# Interface mutations in a minibinder against a DUF2195 family protein

Target, a DUF2195 family protein from Rhodanobacteraceae: MNHRMWARIVAVLMLACSAASHAAPGRAKSELCPAPFISDGQWSVGPYGPILTLHTTLCGRLADGYDLASVYVEVVKRFSGNPLWYNPQGLRDQVRCHFALFRQDVTFEIEPSLPYVGEARTITSRCKPKVADPDPPAKS

Starting minibinder, 69 residues: QPVEDLADLIPDAELDAFWDEMVAEVRQEVAEAAGLDPDDPDVEFTEEEEDAMIAERIRRFQEFLAEQQ

Predicted structure:
Amino acid sequence: MNHRMWARIVAVLMLACSAASHAAPGRAKSELCPAPFISDGQWSVGPYGPILTLHTTLCGRLADGYDLASVYVEVVKRFSGNPLWYNPQGLRDQVRCHFALFRQDVTFEIEPSLPYVGEARTITSRCKPKVADPDPPAKS
Amino acid sequence: QPVEDLADLIPDAELDAFWDEMVAEVRQEVAEAAGLDPDDPDVEFTEEEEDAMIAERIRRFQEFLAEQQ
Repeated sequence: MNHRMWARIVAVLMLACSAASHAAPGRAKSELCPAPFISDGQWSVGPYGPILTLHTTLCGRLADGYDLASVYVEVVKRFSGNPLWYNPQGLRDQVRCHFALFRQDVTFEIEPSLPYVGEARTITSRCKPKVADPDPPAKS
Repeated sequence: QPVEDLADLIPDAELDAFWDEMVAEVRQEVAEAAGLDPDDPDVEFTEEEEDAMIAERIRRFQEFLAEQQ
């Protein structure tokens, strides 16, 4: 038949969300592996526009011990002052996507020219949303 | 309504908590299935193992979105 490991994980995830909000205990490891999670970055210009290449720290690549929201804050603080920075909602989704899907990567690229399509479509495109899809999802 | 649009209805704090927990869980399960130490930060996954983690992370995210209805 099939292994029910995946069903167990879904149940555990739902229980963790409802049972605890005990995410705080699961975050104790951030004291062992503090920010920064981005070590460096370089702007360049590719065929479709600017590219920001980001380098991760060891702590950023670890499976736990950091806050996904704080990674984008680091990127904004260090790189958003450059004139090549635009499309911040799309860039936010790209950063979050790389850390969600490709957490182990030593470097990754984000591109202002990629369209803002919302988190789900950014994720399902494996962090490279299609240029041909024009409209961003509605925000409340 | 498309499942992809449901992500816009979820507070960022919930999405962040989901990703932070799920990324660790998937990595741990793939490492254990491969006979690797999940606590070793220097572990190297094969391309097949990395592809499996990516696919599973997408699958769990889509399940999470579907559960929000």

The site combines a hydrophobic surface, including target Leu68, Ala100, Leu101, Ala120 and Ile123, with charged residues such as Asp67, Arg92, Arg96, Glu119 and Arg121. Binder helix 1 lies against target Ala120 and Arg121, helix 2 passes Arg96, Leu68 and Ala100, and helix 3 covers Leu101 and Ile123.

All structures and binding effects described here are computed, and none is measured. Each design adds one mutation to the incumbent, the best design so far, and is compared with it.

## Contacts across the three helices

Computed against the incumbent, A7H is negative for binding. Binder Ala7 rests on target Ala120, whereas histidine lies against Arg92 and Arg96 and hydrogen bonds to Arg96 and Glu119. The binder shifts, and despite new contacts nearby, its Glu4 leaves target Ala120 and Arg121 and its Asp5 loses a salt bridge to Arg121. The larger side chain may displace helix 1 at too great a cost.

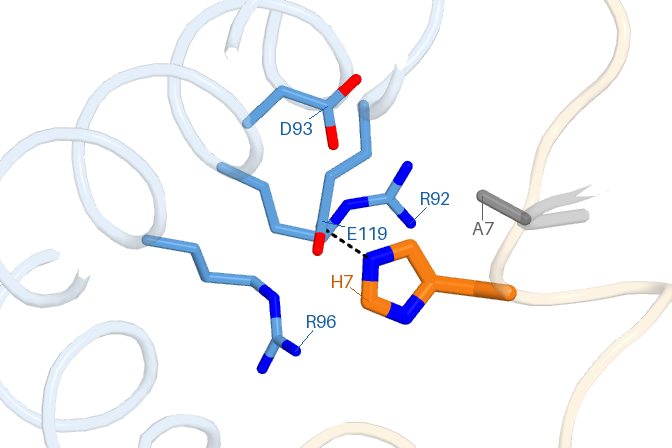
A7H near target Arg92, Arg96 and Glu119, with the old binder laid onto the new pose, the old side chain gray, the new one orange and target residues blue. In every panel, a dashed line is a polar contact in that particular model; the text counts only contacts that most of the models share.

Binding after R57L is predicted to be far weaker. Arg57, in binder helix 3, lies against target Leu101 and hydrogen bonds to its backbone. A leucine side chain cannot donate that bond, which may be the cause, but the variant has no reliable placement on the target from which to judge.

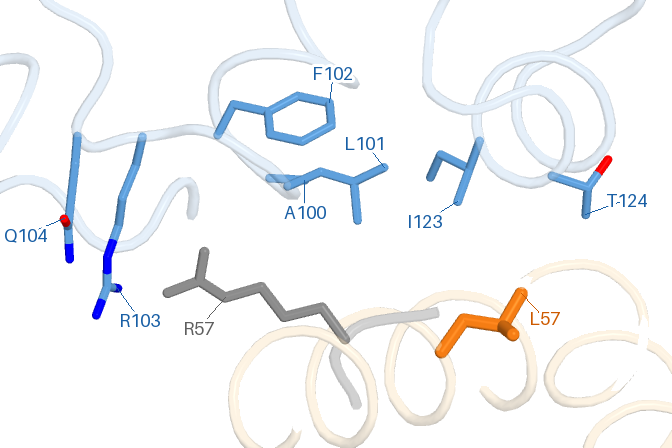
R57L among target Ala100, Leu101, Phe102 and Ile123.

D16R modifies helix 2, and predicted affinity for the target falls. Binder Asp16 sits near the like charge of target Asp67 but forms a salt bridge with Arg96. Arginine instead contacts target Tyr66, the binder moves, and the bridge from binder Asp12 to target Arg92 also breaks. Pairing with Arg96 appears to matter more than relieving the repulsion.

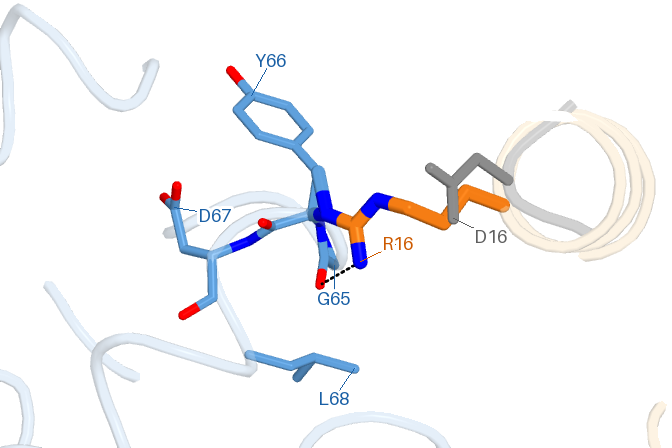
D16R beside target Tyr66, Asp67 and Leu68, with the old binder superposed on the new pose.

What D20N does to predicted binding, relative to the incumbent, is improve it. Binder Asp20 also lies near target Asp67, but has no salt bridge in compensation. Asparagine keeps the shape, drops the charge, and hydrogen bonds to target Arg103 and the Tyr66 backbone. This exchange plausibly outweighs the contacts that binder Ala24 and Arg27 lose with target Ala63. D20N is carried forward.

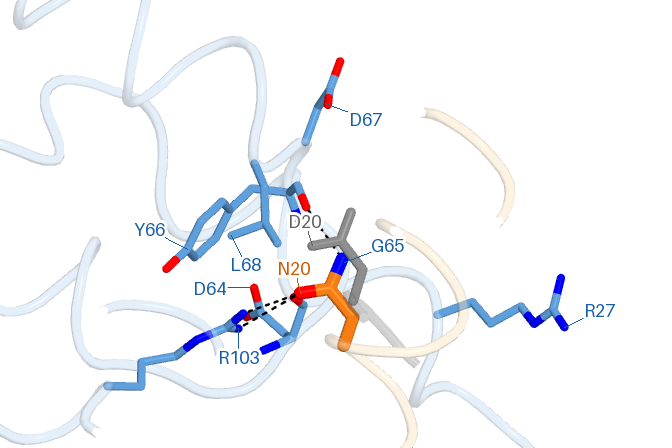
D20N with target Tyr66, Asp67, Leu68 and Arg103.

## The amino terminus and the start of helix 2

From what the model says, E4Q likely diminishes binding. Binder Glu4 lies against target Ala120 and Arg121, while glutamine only grazes Arg121. The pose changes, bringing a binder loop against target Lys29, Leu58 and Leu62 but breaking the bridge between binder Asp5 and target Arg121. Negative charge here may help hold helix 1 beside that arginine.

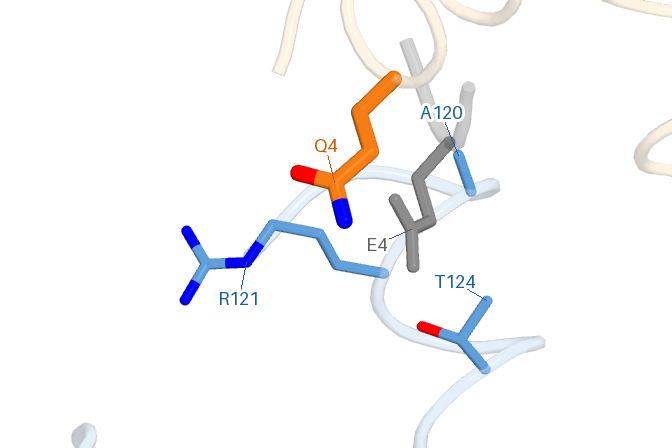
E4Q next to target Ala120, Arg121 and Thr124.

For D16N versus the incumbent, the computed outcome is negative for binding. Asparagine hydrogen bonds to the backbone of target Tyr66 and Leu68 but gives up the aspartate's salt bridge to Arg96. Binder Asp12 picks up that arginine, while binder Trp19 loses its hydrogen bond to target Glu119. Together with D16R, this suggests that position 16 needs its charge, unlike position 20 one turn away.

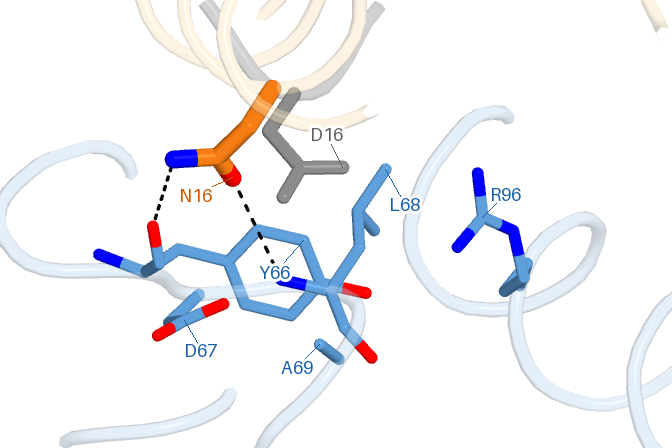
D16N with target Tyr66, Asp67, Leu68 and Arg96.

Predicted binding after Q1N is about the same. Either amide at the binder's first position only brushes target Arg121, so shortening it changes little directly. Binder Glu4 gains a salt bridge to target Arg121 and a hydrogen bond to Thr124 without evident benefit, and the incumbent keeps Gln1.

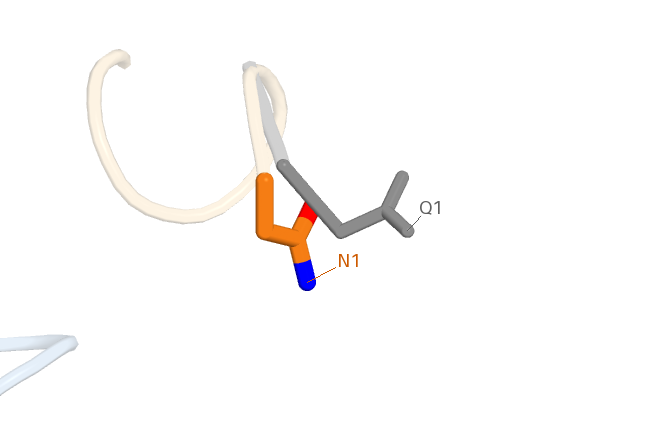
Q1N, with no target residue near enough to be drawn.

With L15V, the binder's modelled affinity falls. Both leucine and valine make only marginal contact with target Arg96 and Glu119. Nearby, binder Asp16 leaves target Leu68 and binder Trp19 loses its bond to Glu119, although binder Ala24 gains contact with target Ala63. Valine is smaller and less suited to a helix, so it may support its neighbors less well.

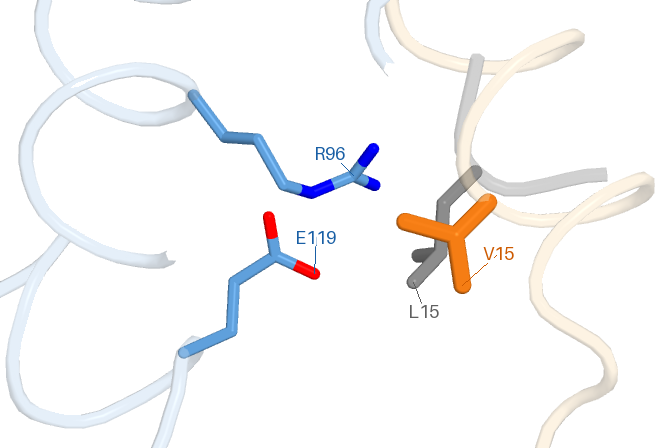
L15V near target Arg96 and Glu119.

## Helix 3 and the middle of helix 2

The predicted effect of L65I, relative to the incumbent, is to reduce binding. Binder Leu65 just reaches target Ala120, and isoleucine has no persistent contact with the target. The binder repositions and its Asp5 loses the salt bridge to target Arg121. Leucine's shape may help keep the binder's helices arranged for the site.

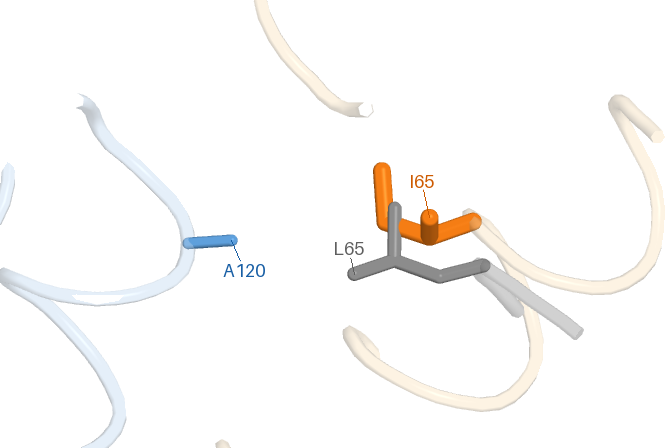
L65I with target Ala120.

According to the model, R57M likely diminishes binding by a wide margin. Methionine is long and flexible like arginine, but lacks its charge and cannot replace its hydrogen bond to the target Leu101 backbone. As with leucine, no dependable bound arrangement emerges, so the missing bond is only a suspected cause.

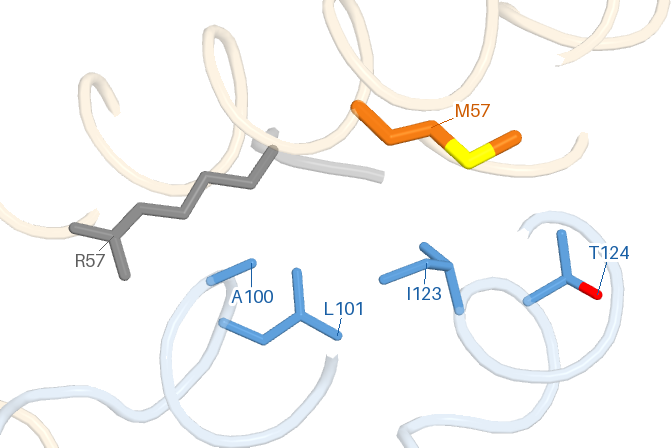
R57M among target Ala100, Leu101, Ile123 and Thr124.

Computed against the incumbent, V23Y is positive for binding. Binder Val23 contacts target Ala63, Ala100 and Arg103. Tyrosine gives up the alanines, stays against Arg103 and adds a hydrogen bond to target Gln104. A ring that can lie along an arginine, tipped with a hydroxyl, seems to suit this polar patch. V23Y joins D20N in the incumbent.

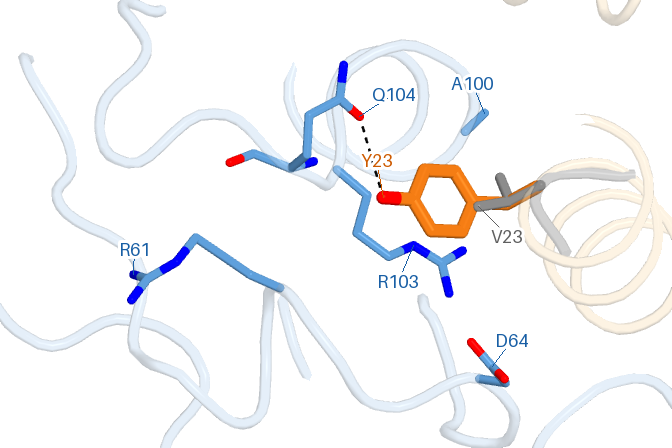
V23Y near target Ala100, Arg103 and Gln104, with the old binder superposed on the new pose.

When the binder is modified by L15A, its predicted affinity falls sharply. Alanine, like leucine, scarcely meets target Arg96 and Glu119, and the changes elsewhere are added contacts, so the interface does not explain the loss. Since valine also fares poorly and alanine favors helices, the likelier requirement is side-chain bulk, perhaps for packing within the binder.

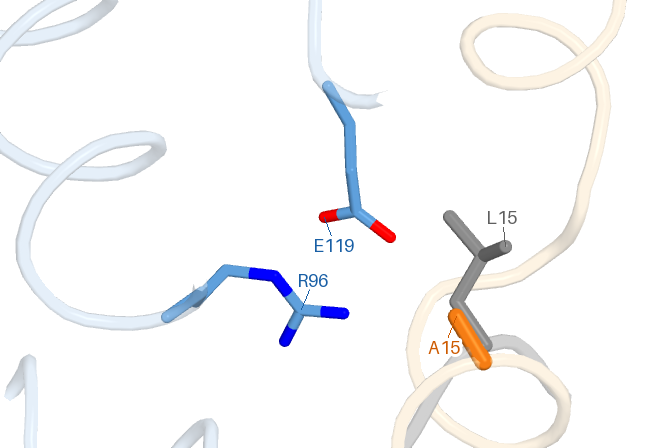
L15A beside target Arg96 and Glu119.

What R57F does to modelled binding is reduce it greatly. Phenylalanine still lies against target Leu101 but makes no hydrogen bond to its backbone. In the altered pose, binder Asp12 approaches the like charge of target Glu119, and binder Trp19 loses its bond to that glutamate. Hydrophobic contact alone appears unable to replace arginine, in agreement with R57L and R57M.

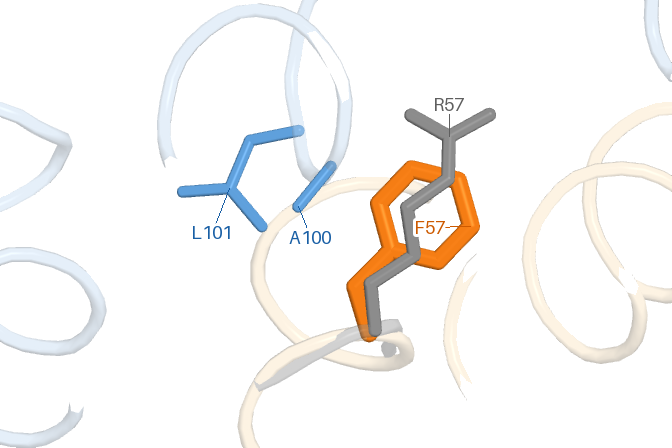
R57F by target Ala100 and Leu101, with the old binder laid onto the new pose.

The model indicates that Y23I likely weakens binding. Isoleucine restores a valine-like fit against target Ala100 and Arg103 and forfeits the hydrogen bond to Gln104. This supports the inference that tyrosine's reach and polarity serve binder position 23 better than a compact aliphatic side chain does.

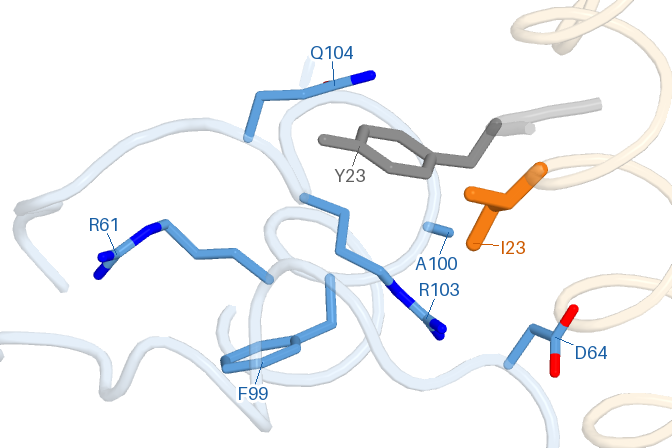
Y23I with target Ala100, Arg103 and Gln104.

For L65N versus the incumbent, the computed outcome is strongly negative for binding. Contact with target Ala120 is slight before and after, yet the pose moves. Binder Glu4 leaves target Ala120 and Arg121, and binder Ile54 leaves target Leu101. As with L65I, the losses lie away from the mutation, suggesting a structural role that a polar side chain fills especially poorly.

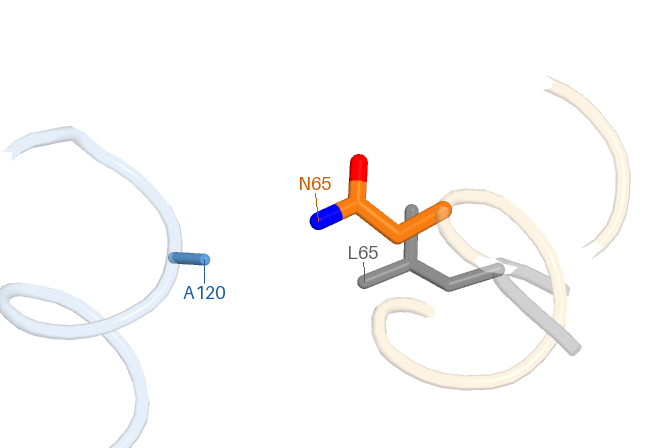
L65N near target Ala120.

Binding after D51W is expected to be weaker. Asp51, in binder helix 3, forms a salt bridge with target Arg126. Tryptophan replaces this with packing against Arg126 and target Phe102, and the broad ring apparently fails to repay the lost charge pair.

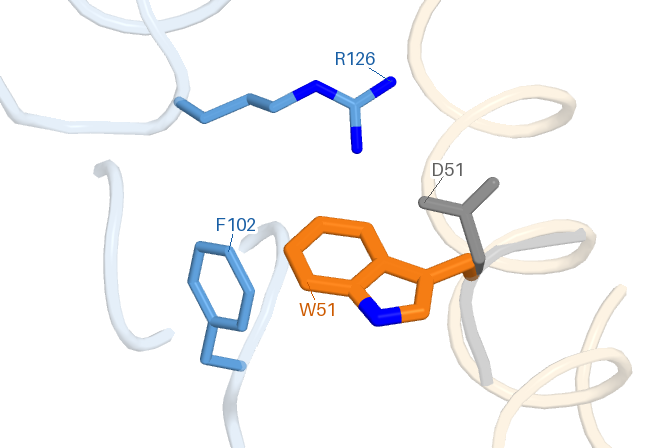
D51W beside target Phe102 and Arg126.

## The connecting loop and the hydrophobic center

D39N modifies the loop between binder helices 2 and 3, and predicted affinity holds about steady. Neither aspartate nor asparagine keeps in contact with the target, so removing the charge probably has little to act on. The incumbent retains Asp39.

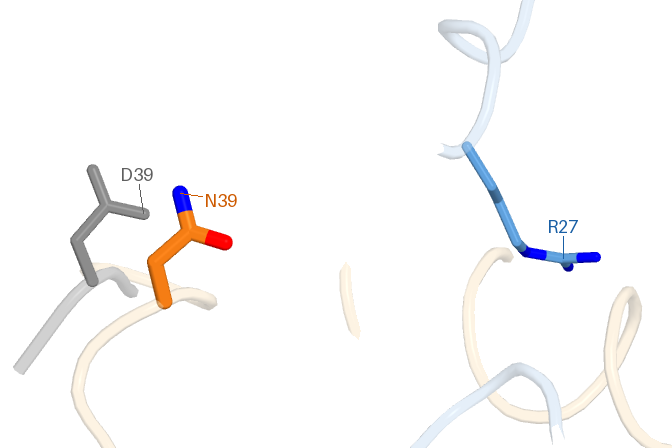
D39N with target Arg27.

The predicted effect of W19Y, relative to the incumbent, is to improve binding. Binder Trp19 sits against target Leu68, Ala100 and Ile123 and hydrogen bonds to Glu119. Tyrosine preserves all of these interactions and also rests against Glu119. The pose adjusts, bringing binder Met22 onto target Ala100 and binder Ile58 onto target Thr124. The smaller ring may let helices 2 and 3 settle closer, and W19Y is kept.

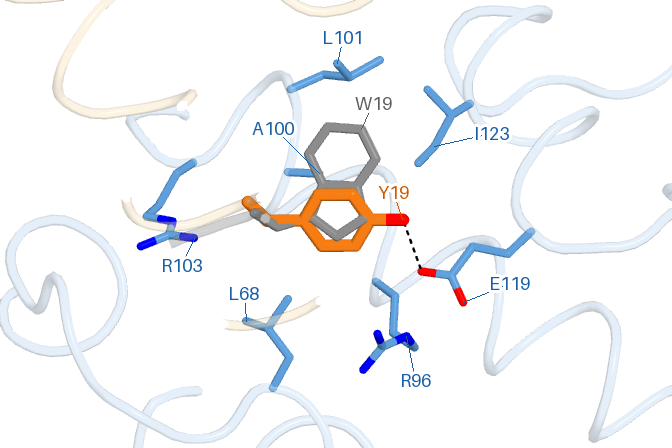
W19Y among target Leu68, Ala100, Glu119 and Ile123.

## The whole interface

The best design overall is W19Y/D20N/V23Y. It is predicted to bind far better than the starting design, and its interface is modelled with confidence.

Final sequence: QPVEDLADLIPDAELDAFYNEMYAEVRQEVAEAAGLDPDDPDVEFTEEEEDAMIAERIRRFQEFLAEQQ

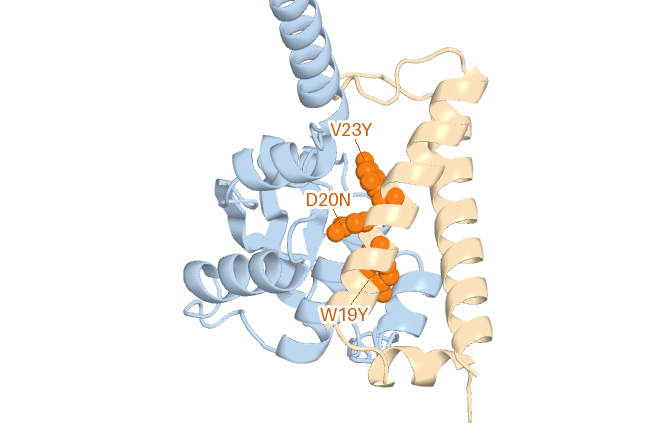
The final complex, with the target pale blue, the binder pale orange and the W19Y/D20N/V23Y side chains as orange spheres.

Against this target, the predictions favor a helix 2 face that combines packing with hydrogen bonds. At binder position 19, tyrosine is preferred to tryptophan for covering target Leu68, Ala100 and Ile123 while bonding to Glu119. Position 20 favors a neutral amide that bonds to target Arg103, and position 23 favors a tyrosine that reaches target Gln104.

On helix 3, the predictions strongly favor Arg57, which bonds to the target Leu101 backbone, flanked by hydrophobic contacts from binder Ile54, Ile58 and Phe61. They also favor acids facing the target's arginines: binder Glu4 beside Arg121, Asp16 with Arg96 and probably Asp51 near Arg126, although that last bridge is not seen in the final complex. Binder Leu15 and Leu65 are worth keeping despite their marginal contact with the target.

The changes to avoid, as modelled, are hydrophobic replacements for binder Arg57, removal of the acids at 4, 16 or 51, an acid at 20 beside target Asp67, a bulky histidine at 7, smaller side chains at 15, and isoleucine or asparagine at 65.